User: The target is a reverse transcriptase from Macrosiphum euphorbiae: MVIAGLVPAHLLAWERSERHRRKSEEDQERLKDVIREEVIHKWQQEWNREPNGQWTRSLIKDLSAWVNRKHGTVDFHTTQMLSGHGCFGKYLWRFKKLDNPRCIDCGEPTDDAEHVMFRCGRWERDRRALEVELEEPIGANNIVEIMLKRNTNWEAVKRFIGRVQFRREEEERVRQKRNH

The starting design is a 73-residue minibinder: MNIFDLFKEINEEFEEFKKEEGDDLDLDIYFFGFIMEMFFAYDSASPEDEEEFIKKQKKKFKKFLKALKELKQ

Predicted starting complex, target first:
């Protein structure tokens, strides 16, 4: 069970301790890689047991593939989409900034990251343009695999997410001002 | 301040940290892990005193950045 956001710090502390304990050994670059693989293995076990974050786990099932990637940075908007925490009707409703979780754009009962990314009619043209660029359809089951496949895919998905979330944030900001 | 405001704040701090320490993909990976654990903790606890939860997370983030610096040495 993951408690209070200490898991990355806990694993970092373990990694630091192991590197210090073994700093007199030869071949420090190989040792660094060995210790890092153990950290990833420990993290995967905790990830699999985590009761929260089902959305994120549905996208990122294999942490080894995620952490060993050679391209792709995760920015603020991409983190919102991957985590499900951000400018979403369900999220804003949970924190009493909206009266209901419904999508203001298309009327869907629950406006969450999955809805915005894959189903919302407002973003359909942007989504189809993305799918043309990727040369395959997107869904929760494959979007991370597509991003990991090559940097151009990663950047295309990131641009889509960034544009969608930027516009949604701006419009929410305007609506919050009007309700003052 | 709510948890999303905290997320924005620590994301900005992390971007400044990367300017000083170098833009390294490992840093992004560990930062994403920190963010996910923060949200997991928030969802699990559903804290009534959000301000106290945020204070604790800020302290954890400072320790996290220190640990990242030490790993890069």
């Amino acid at each position: 069970m993951v408690i209070a956001g200490l898991v990355p710090a806990h694993l970092l502390a373990w990694e630091r301790s192991e590197r210090h304990r073994r700093k007199s050994e030869e071949d420090q670059e190989r040792l660094k890689d060995v210790i890092r693989e153990e950290v990833i293995h420990k993290w995967q076990q905790e990830w699999n047991r985590e009761p929260n974050g089902q959305w994120t786990r549905s996208l990122i099932k294999d942490l080894s593939a995620w952490v060993n990637r050679k391209h792709g940075t995760v920015d603020f908007h991409t983190t919102q989409m991957l985590s499900g925490h951000g400018c979403f009707g369900k999220y804003l409703w949970r924190f009493k900034k909206l009266d209901n979780p419904r999508c203001i754009d298309c009327g869907e009962p629950t406006d969450d990251a999955e809805h915005v990314m894959f189903r919302c009619g407002r973003w359909e043209r942007d989504r189809r343009a993305l799918e043309v660029e990727l040369e395959e359809p997107i869904g929760a089951n494959n979007i991370v695999e597509i991003m990991l496949k090559r940097n151009t895919n990663w950047e295309a998905v990131k641009r889509f997410i960034g544009r969608v979330q930027f516009r949604r944030e701006e419009e929410e900001r305007v609506r919050q001002k009007r309700n003052h | 301040m709510n948890i999303f405001d905290l997320f924005k704040e620590i994301n900005e701090e992390f971007e400044e940290f990367k300017k000083e320490e170098g833009d390294d993909l490992d840093l992004d990976i560990y930062f994403f892990g920190f963010i996910m654990e923060m949200f997991f903790a928030y969802d699990s606890a559903s804290p009534e005193d959000e301000e106290e939860f945020i204070k604790k997370q800020k302290k954890k983030f400072k320790k996290f950045l220190k640990a990242l610096k030490e790993l890069k040495q």

Where does it sit?

Expert: Its first two helices cover a largely helical target surface including Phe76, Thr79, Ser83, Tyr91 and Phe95, plus loop residue His85. All structures and binding outcomes here are computed, not measured.

User: What about Asp28Glu + Glu70Gly? Binder Asp28 touches target Thr73; Glu70 pairs with target Arg16.

Expert: It is predicted to weaken binding. Glu28 adds a hydrogen bond to the target's Val74 backbone, but glycine loses the salt bridge and may loosen its helix. The starting design stays.

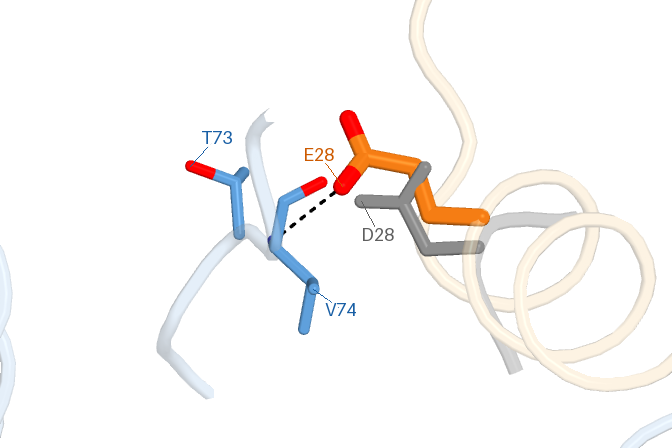
Asp28Glu beside target Thr73 and Val74, with the old side chain gray, the new orange and target residues blue. In every panel, a dashed line is a polar contact in that particular model; the text follows the consensus of the predictions, so the two can differ.

User: Lys8Leu + Tyr30Leu? Lys8 rests on target Phe76; Tyr30 touches target Leu12 and hydrogen-bonds to Glu15.

Expert: Binding is far less likely, by the model, and no reliable pose emerges. Losing tyrosine's hydrogen bond may contribute.

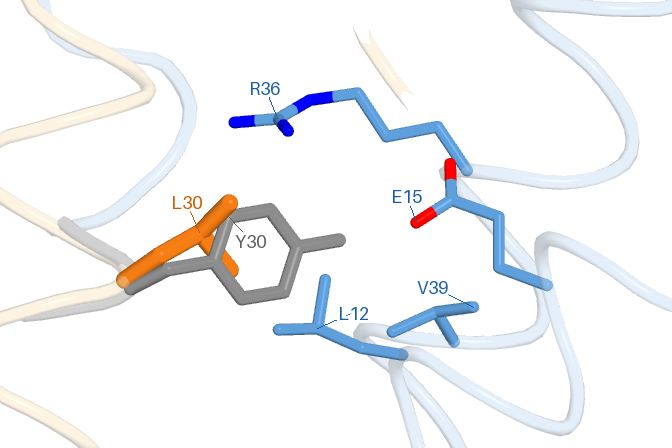
Tyr30Leu, overlaid on the earlier pose, near target Leu12 and Glu15.

User: Phe39Glu + Gln57Ile + Phe64Gln? Phe39 touches target Ser83 and His85, Phe64 target Leu12, and Gln57 nothing consistently.

Expert: This is predicted to be strongly deleterious, leaving the placement uncertain. Replacing aromatic rings with polar groups probably sacrifices packing.

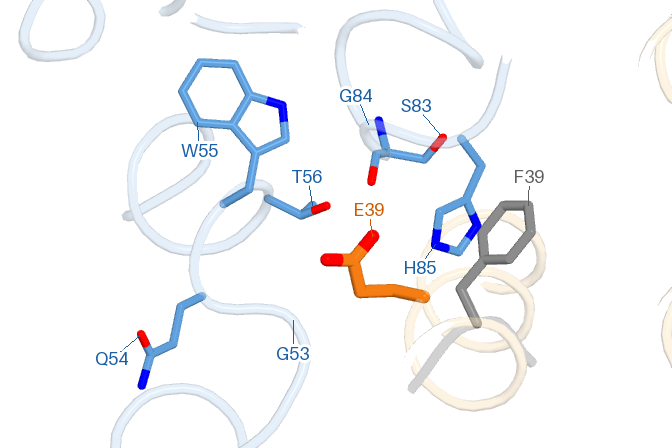
Phe39Glu near target Ser83 and His85.

User: Asn2Ser + Met38Gln? Asn2 grazes target Lys97; Met38 has no stable target contact.

Expert: Predicted binding weakens sharply, with no dependable pose. The contacts don't explain why.

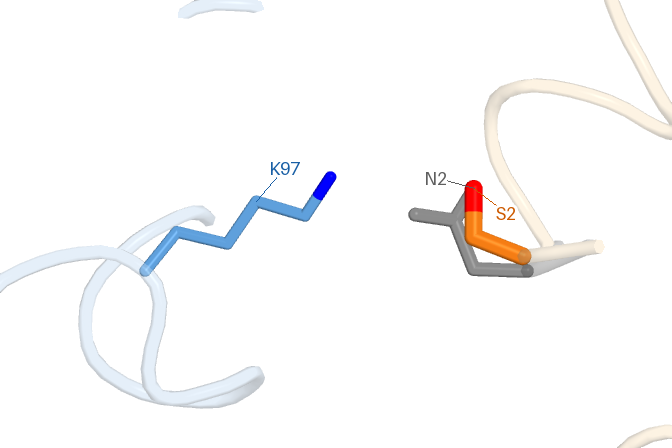
Asn2Ser, overlaid on the earlier pose, near target Lys97.

User: Phe4Tyr + Phe39Tyr? Phe4 meets target Phe76, Gln80, Gly86 and Tyr91; Phe39 meets Ser83 and His85.

Expert: The mutant is less likely to bind, by the model. Tyr39 keeps its contacts, while Tyr4 loses target Gln80 and hydrogen-bonds to Glu169. Burying hydroxyls may cost more than that bond repays.

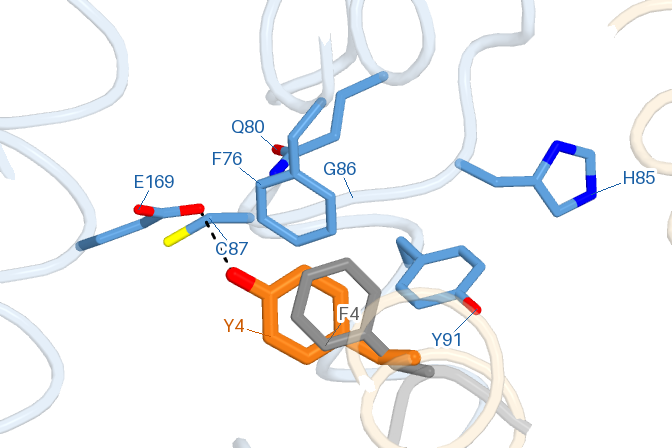
Phe4Tyr among target Phe76, Tyr91 and Glu169.

User: Phe39Met + Phe64Asn, replacing the rings against target Ser83 and His85, and against Leu12?

Expert: It is predicted to weaken binding greatly. The binder shifts, Met39 keeps only target His85, and binder residues 64 and 71 both leave target Leu12, suggesting poorer hydrophobic packing.

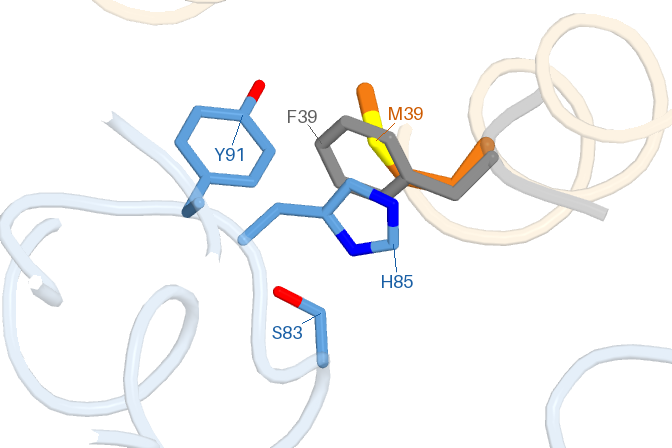
Phe39Met near target Ser83 and His85.

User: Phe4Leu + Met36Leu? Phe4 contacts target Phe76, Gln80, Gly86 and Tyr91; Met36 contacts target Thr56 and Ser83.

Expert: The pair is predicted to be beneficial and becomes the best design so far. Leu4 trades target Phe76 and Gln80 for Phe95, Leu36 adds target Trp47, and binder Ile3 reaches target Tyr91. Leucine may fit these hydrophobic surroundings better, though neither mutation is tested alone.

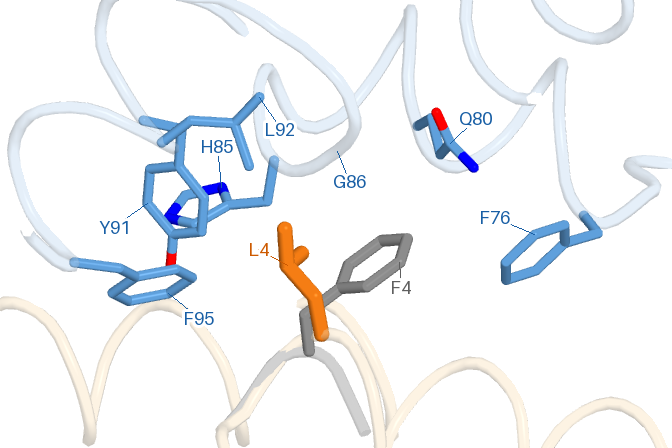
Phe4Leu among target Gly86, Tyr91 and Phe95.

User: Building on that, Ile35Trp + Phe39Tyr + Tyr42Leu? These touch target Thr79, His85, and Arg94 with Phe95, respectively.

Expert: By the model, binding becomes much less likely. Trp35 adds target Phe76 and Tyr39 hydrogen-bonds to His85, but binder Leu4 loses target Phe95 and Leu36 loses Ser83. Extra bulk may disturb neighboring packing.

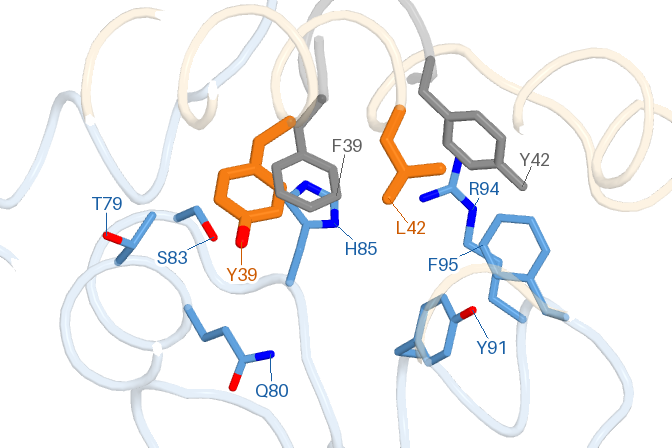
Phe39Tyr and Tyr42Leu near target His85, Arg94 and Phe95.

User: Leu4Val + Phe40Ile + Glu50Leu? Leu4 touches target Gly86, Tyr91 and Phe95; Phe40 covers target Asn52 and Gly53; Glu50 brushes Phe95.

Expert: These are predicted to be highly deleterious, with no trustworthy pose. Valine and isoleucine branch near the backbone, which may suit these helical positions poorly.

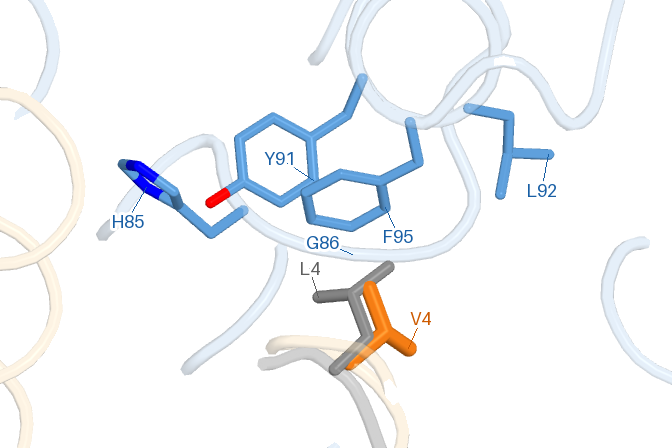
Leu4Val, overlaid on the earlier pose, near target Tyr91 and Phe95.

User: Leu25Tyr + Asp28Tyr + Gly33Phe? Leu25 lies along the target's Arg69–Thr73 loop, Asp28 engages target Arg69, Thr73 and Val74, and Gly33 lacks steady contacts.

Expert: Predicted binding is much weaker, in a different pose. Tyr25 leaves the loop, Tyr28 retains only target Thr73, and Phe33 meets target Met1 and Leu6. The rings may be too bulky for the original arrangement.

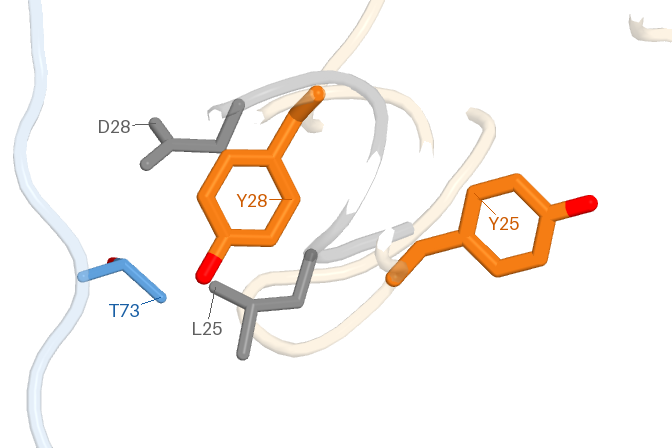
Leu25Tyr and Asp28Tyr near target Thr73, with the old binder overlaid on the new pose.

User: Asn11Met + Phe39Gln? Asn11 touches target Phe76, and Phe39 target His85.

Expert: The model makes this far less likely to bind and cannot place it confidently. Glutamine may poorly replace a ring against histidine.

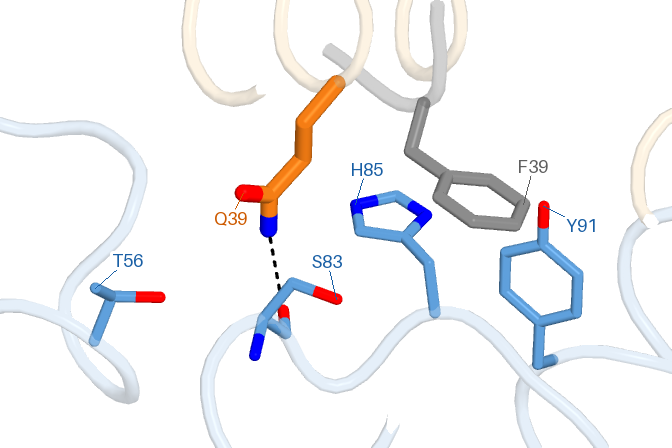
Phe39Gln near target His85.

User: Ile3Met + Asp28Ala + Phe40Leu? Ile3 touches target Tyr91 and Phe95, Asp28 target Arg69, Thr73 and Val74, and Phe40 target Asn52 and Gly53.

Expert: The combination is predicted to be severely deleterious, without a convincing pose. Alanine cannot keep aspartate's salt bridge or hydrogen bond, one possible cause.

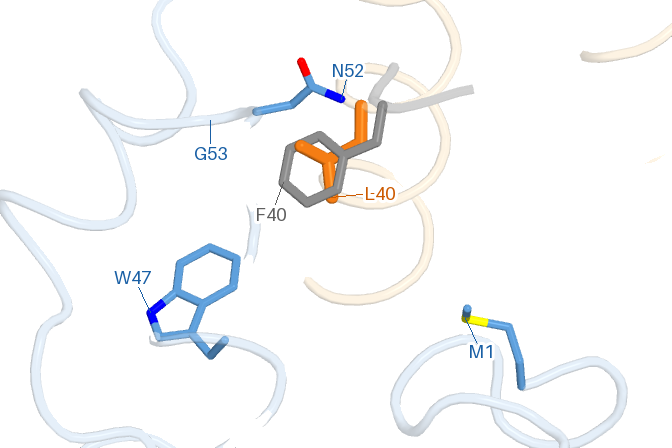
Phe40Leu near target Asn52 and Gly53.

User: Phe7His + Lys8Arg + Ile29Asn? Phe7 and Lys8 touch target Phe76, Phe7 also Thr79, and Ile29 target Val67.

Expert: This is predicted to strengthen binding and becomes the best design so far. His7 keeps its predecessor's contacts, Arg8 adds a salt bridge to target Glu169 despite nearby positive Arg173, and Asn29 hydrogen-bonds to target Arg69. The new polar pairings plausibly help, but credit cannot be divided.

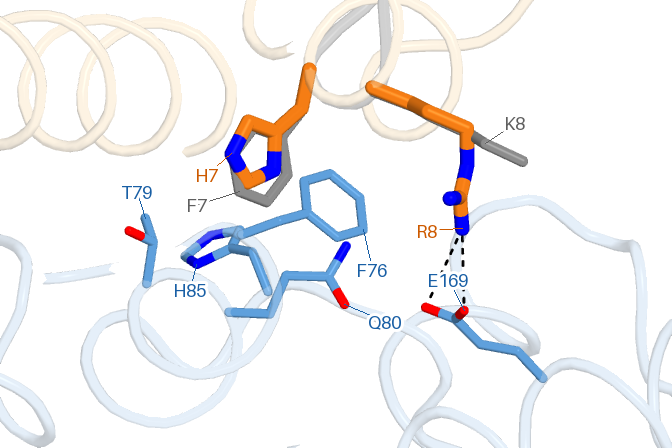
Phe7His and Lys8Arg near target Phe76, Thr79 and Glu169.

User: From there, Ile3Pro + Phe40Met + Tyr42Ala? Ile3 touches target Tyr91 and Phe95, Phe40 Asn52 and Gly53, and Tyr42 Arg94 and Phe95.

Expert: It is predicted to be neutral, so is not kept. Pro3 and Met40 barely reach the target and Ala42 disengages. New hydrogen bonds, from binder His7 to target Gln80 and binder Asp43 to target Arg94, may compensate.

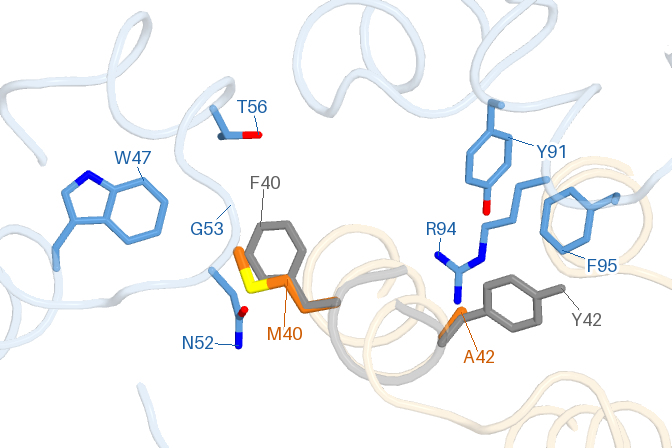
Phe40Met and Tyr42Ala near target Gly53, Arg94 and Phe95.

User: Ile3Trp + Phe39Gly? Ile3 meets target Tyr91 and Phe95; Phe39 meets target Ser83 and His85.

Expert: The predicted effect is deleterious. The pose shifts, Trp3 contacts target His85, Gly86 and Tyr91, and Gly39 offers only a backbone hydrogen bond to His85. Binder Leu4 loses its aromatic partners, perhaps displaced by tryptophan.

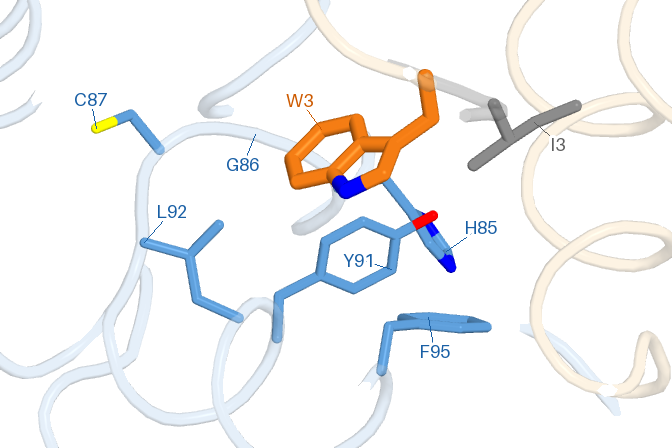
Ile3Trp near target His85, Gly86 and Tyr91.

User: Ile3Pro + Pro47Leu? Ile3 sits against target Tyr91 and Phe95; Pro47 makes no regular contact.

Expert: Predicted binding is essentially unchanged, and the best design so far stands. Pro3 only skims target Tyr91, while Leu47 picks up Phe95, possibly offsetting that loss.

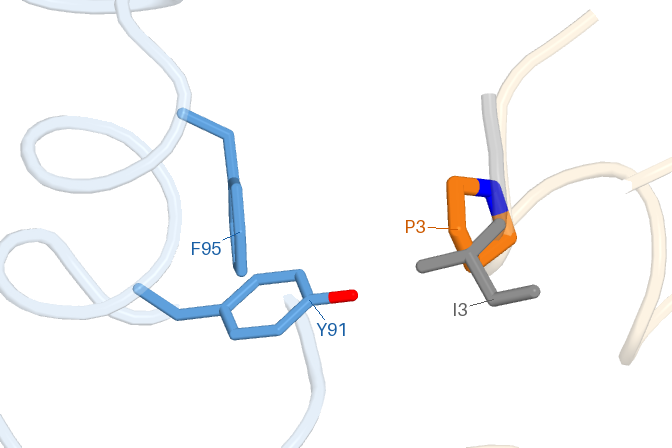
Ile3Pro near target Tyr91 and Phe95.

User: Leu25Ala + Asp43Ser + Glu50Ala? Leu25 lines the target's Arg69–Thr73 loop, Asp43 hydrogen-bonds to target His85 and pairs with Arg94, and Glu50 grazes Phe95.

Expert: This is predicted to weaken binding substantially. The binder shifts, both alanines lack steady contacts, and Ser43 keeps just a backbone hydrogen bond to target Arg94. Losing both loop packing and the salt bridge probably hurts.

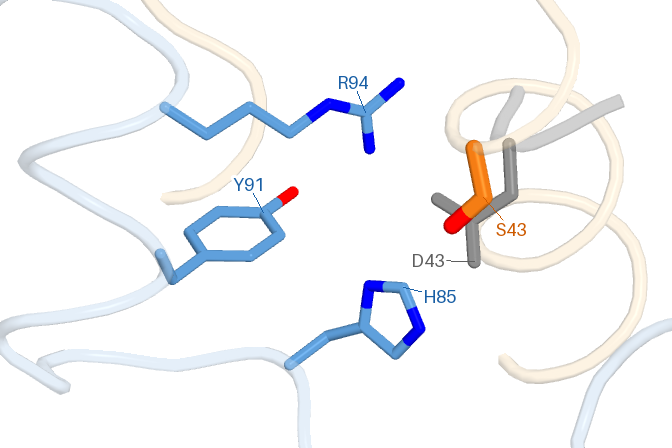
Asp43Ser near target His85 and Arg94.

User: His7Met + Leu36Ile + Ala41Lys? His7 touches target Phe76 and Thr79, Leu36 target Thr56 and Ser83, and Ala41 nothing steadily.

Expert: It is much less likely to bind, by the model. Met7 adds target Gln80, but Ile36 loses Thr56, Lys41 finds no partner, and binder Leu4 and Phe39 lose contacts. Isoleucine's shape may disrupt the packing.

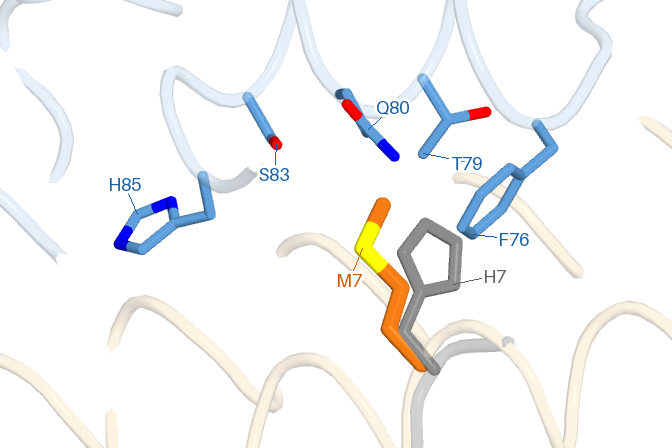
His7Met near target Phe76, Thr79 and Gln80.

User: Which design comes out best, and what does this target want?

Expert: The best carries Phe4Leu + Phe7His + Lys8Arg + Ile29Asn + Met36Leu, with a confidently modelled interface and far stronger predicted binding than the start: MNILDLHREINEEFEEFKKEEGDDLDLDNYFFGFILEMFFAYDSASPEDEEEFIKKQKKKFKKFLKALKELKQ

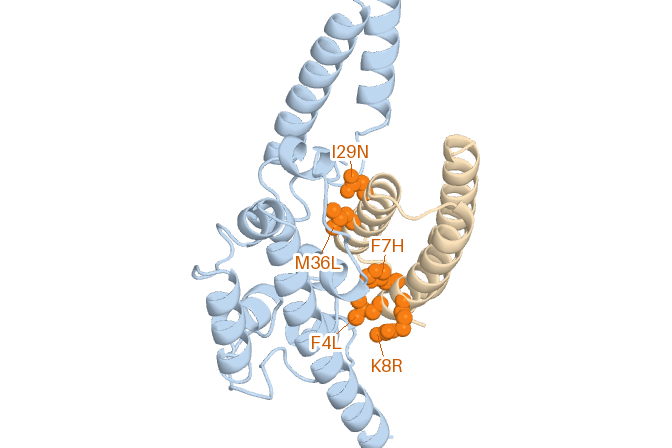
The final complex, with the target pale blue, the binder pale orange and side chains changed from the start as orange spheres.

The predictions favor hydrophobic packing supported by polar pairs, though every mutant combines changes, so individual preferences are inferred. They favor leucine at binder position 4 against target Tyr91 and Phe95, at 36 against Thr56 and Ser83, and at 25 along the Arg69 loop. Binder Phe39 suits target His85, and every mutant replacing it fares worse. Binder Phe32, never varied, sits among target Ile60, Trp66, Val74 and Leu82.

Around these, the model favors binder His7 on target Phe76, a positive Arg8 facing Glu169, a hydrogen-bonding Asn29 beside Arg69, and an acidic Asp43 between His85 and Arg94. Binder positions 3, 40 and 42 tolerate some replacements. The predictions discourage valine at 4, isoleucine at 36, added bulk at 25, 28, 33 and 35, and giving up existing packing for extra contacts elsewhere.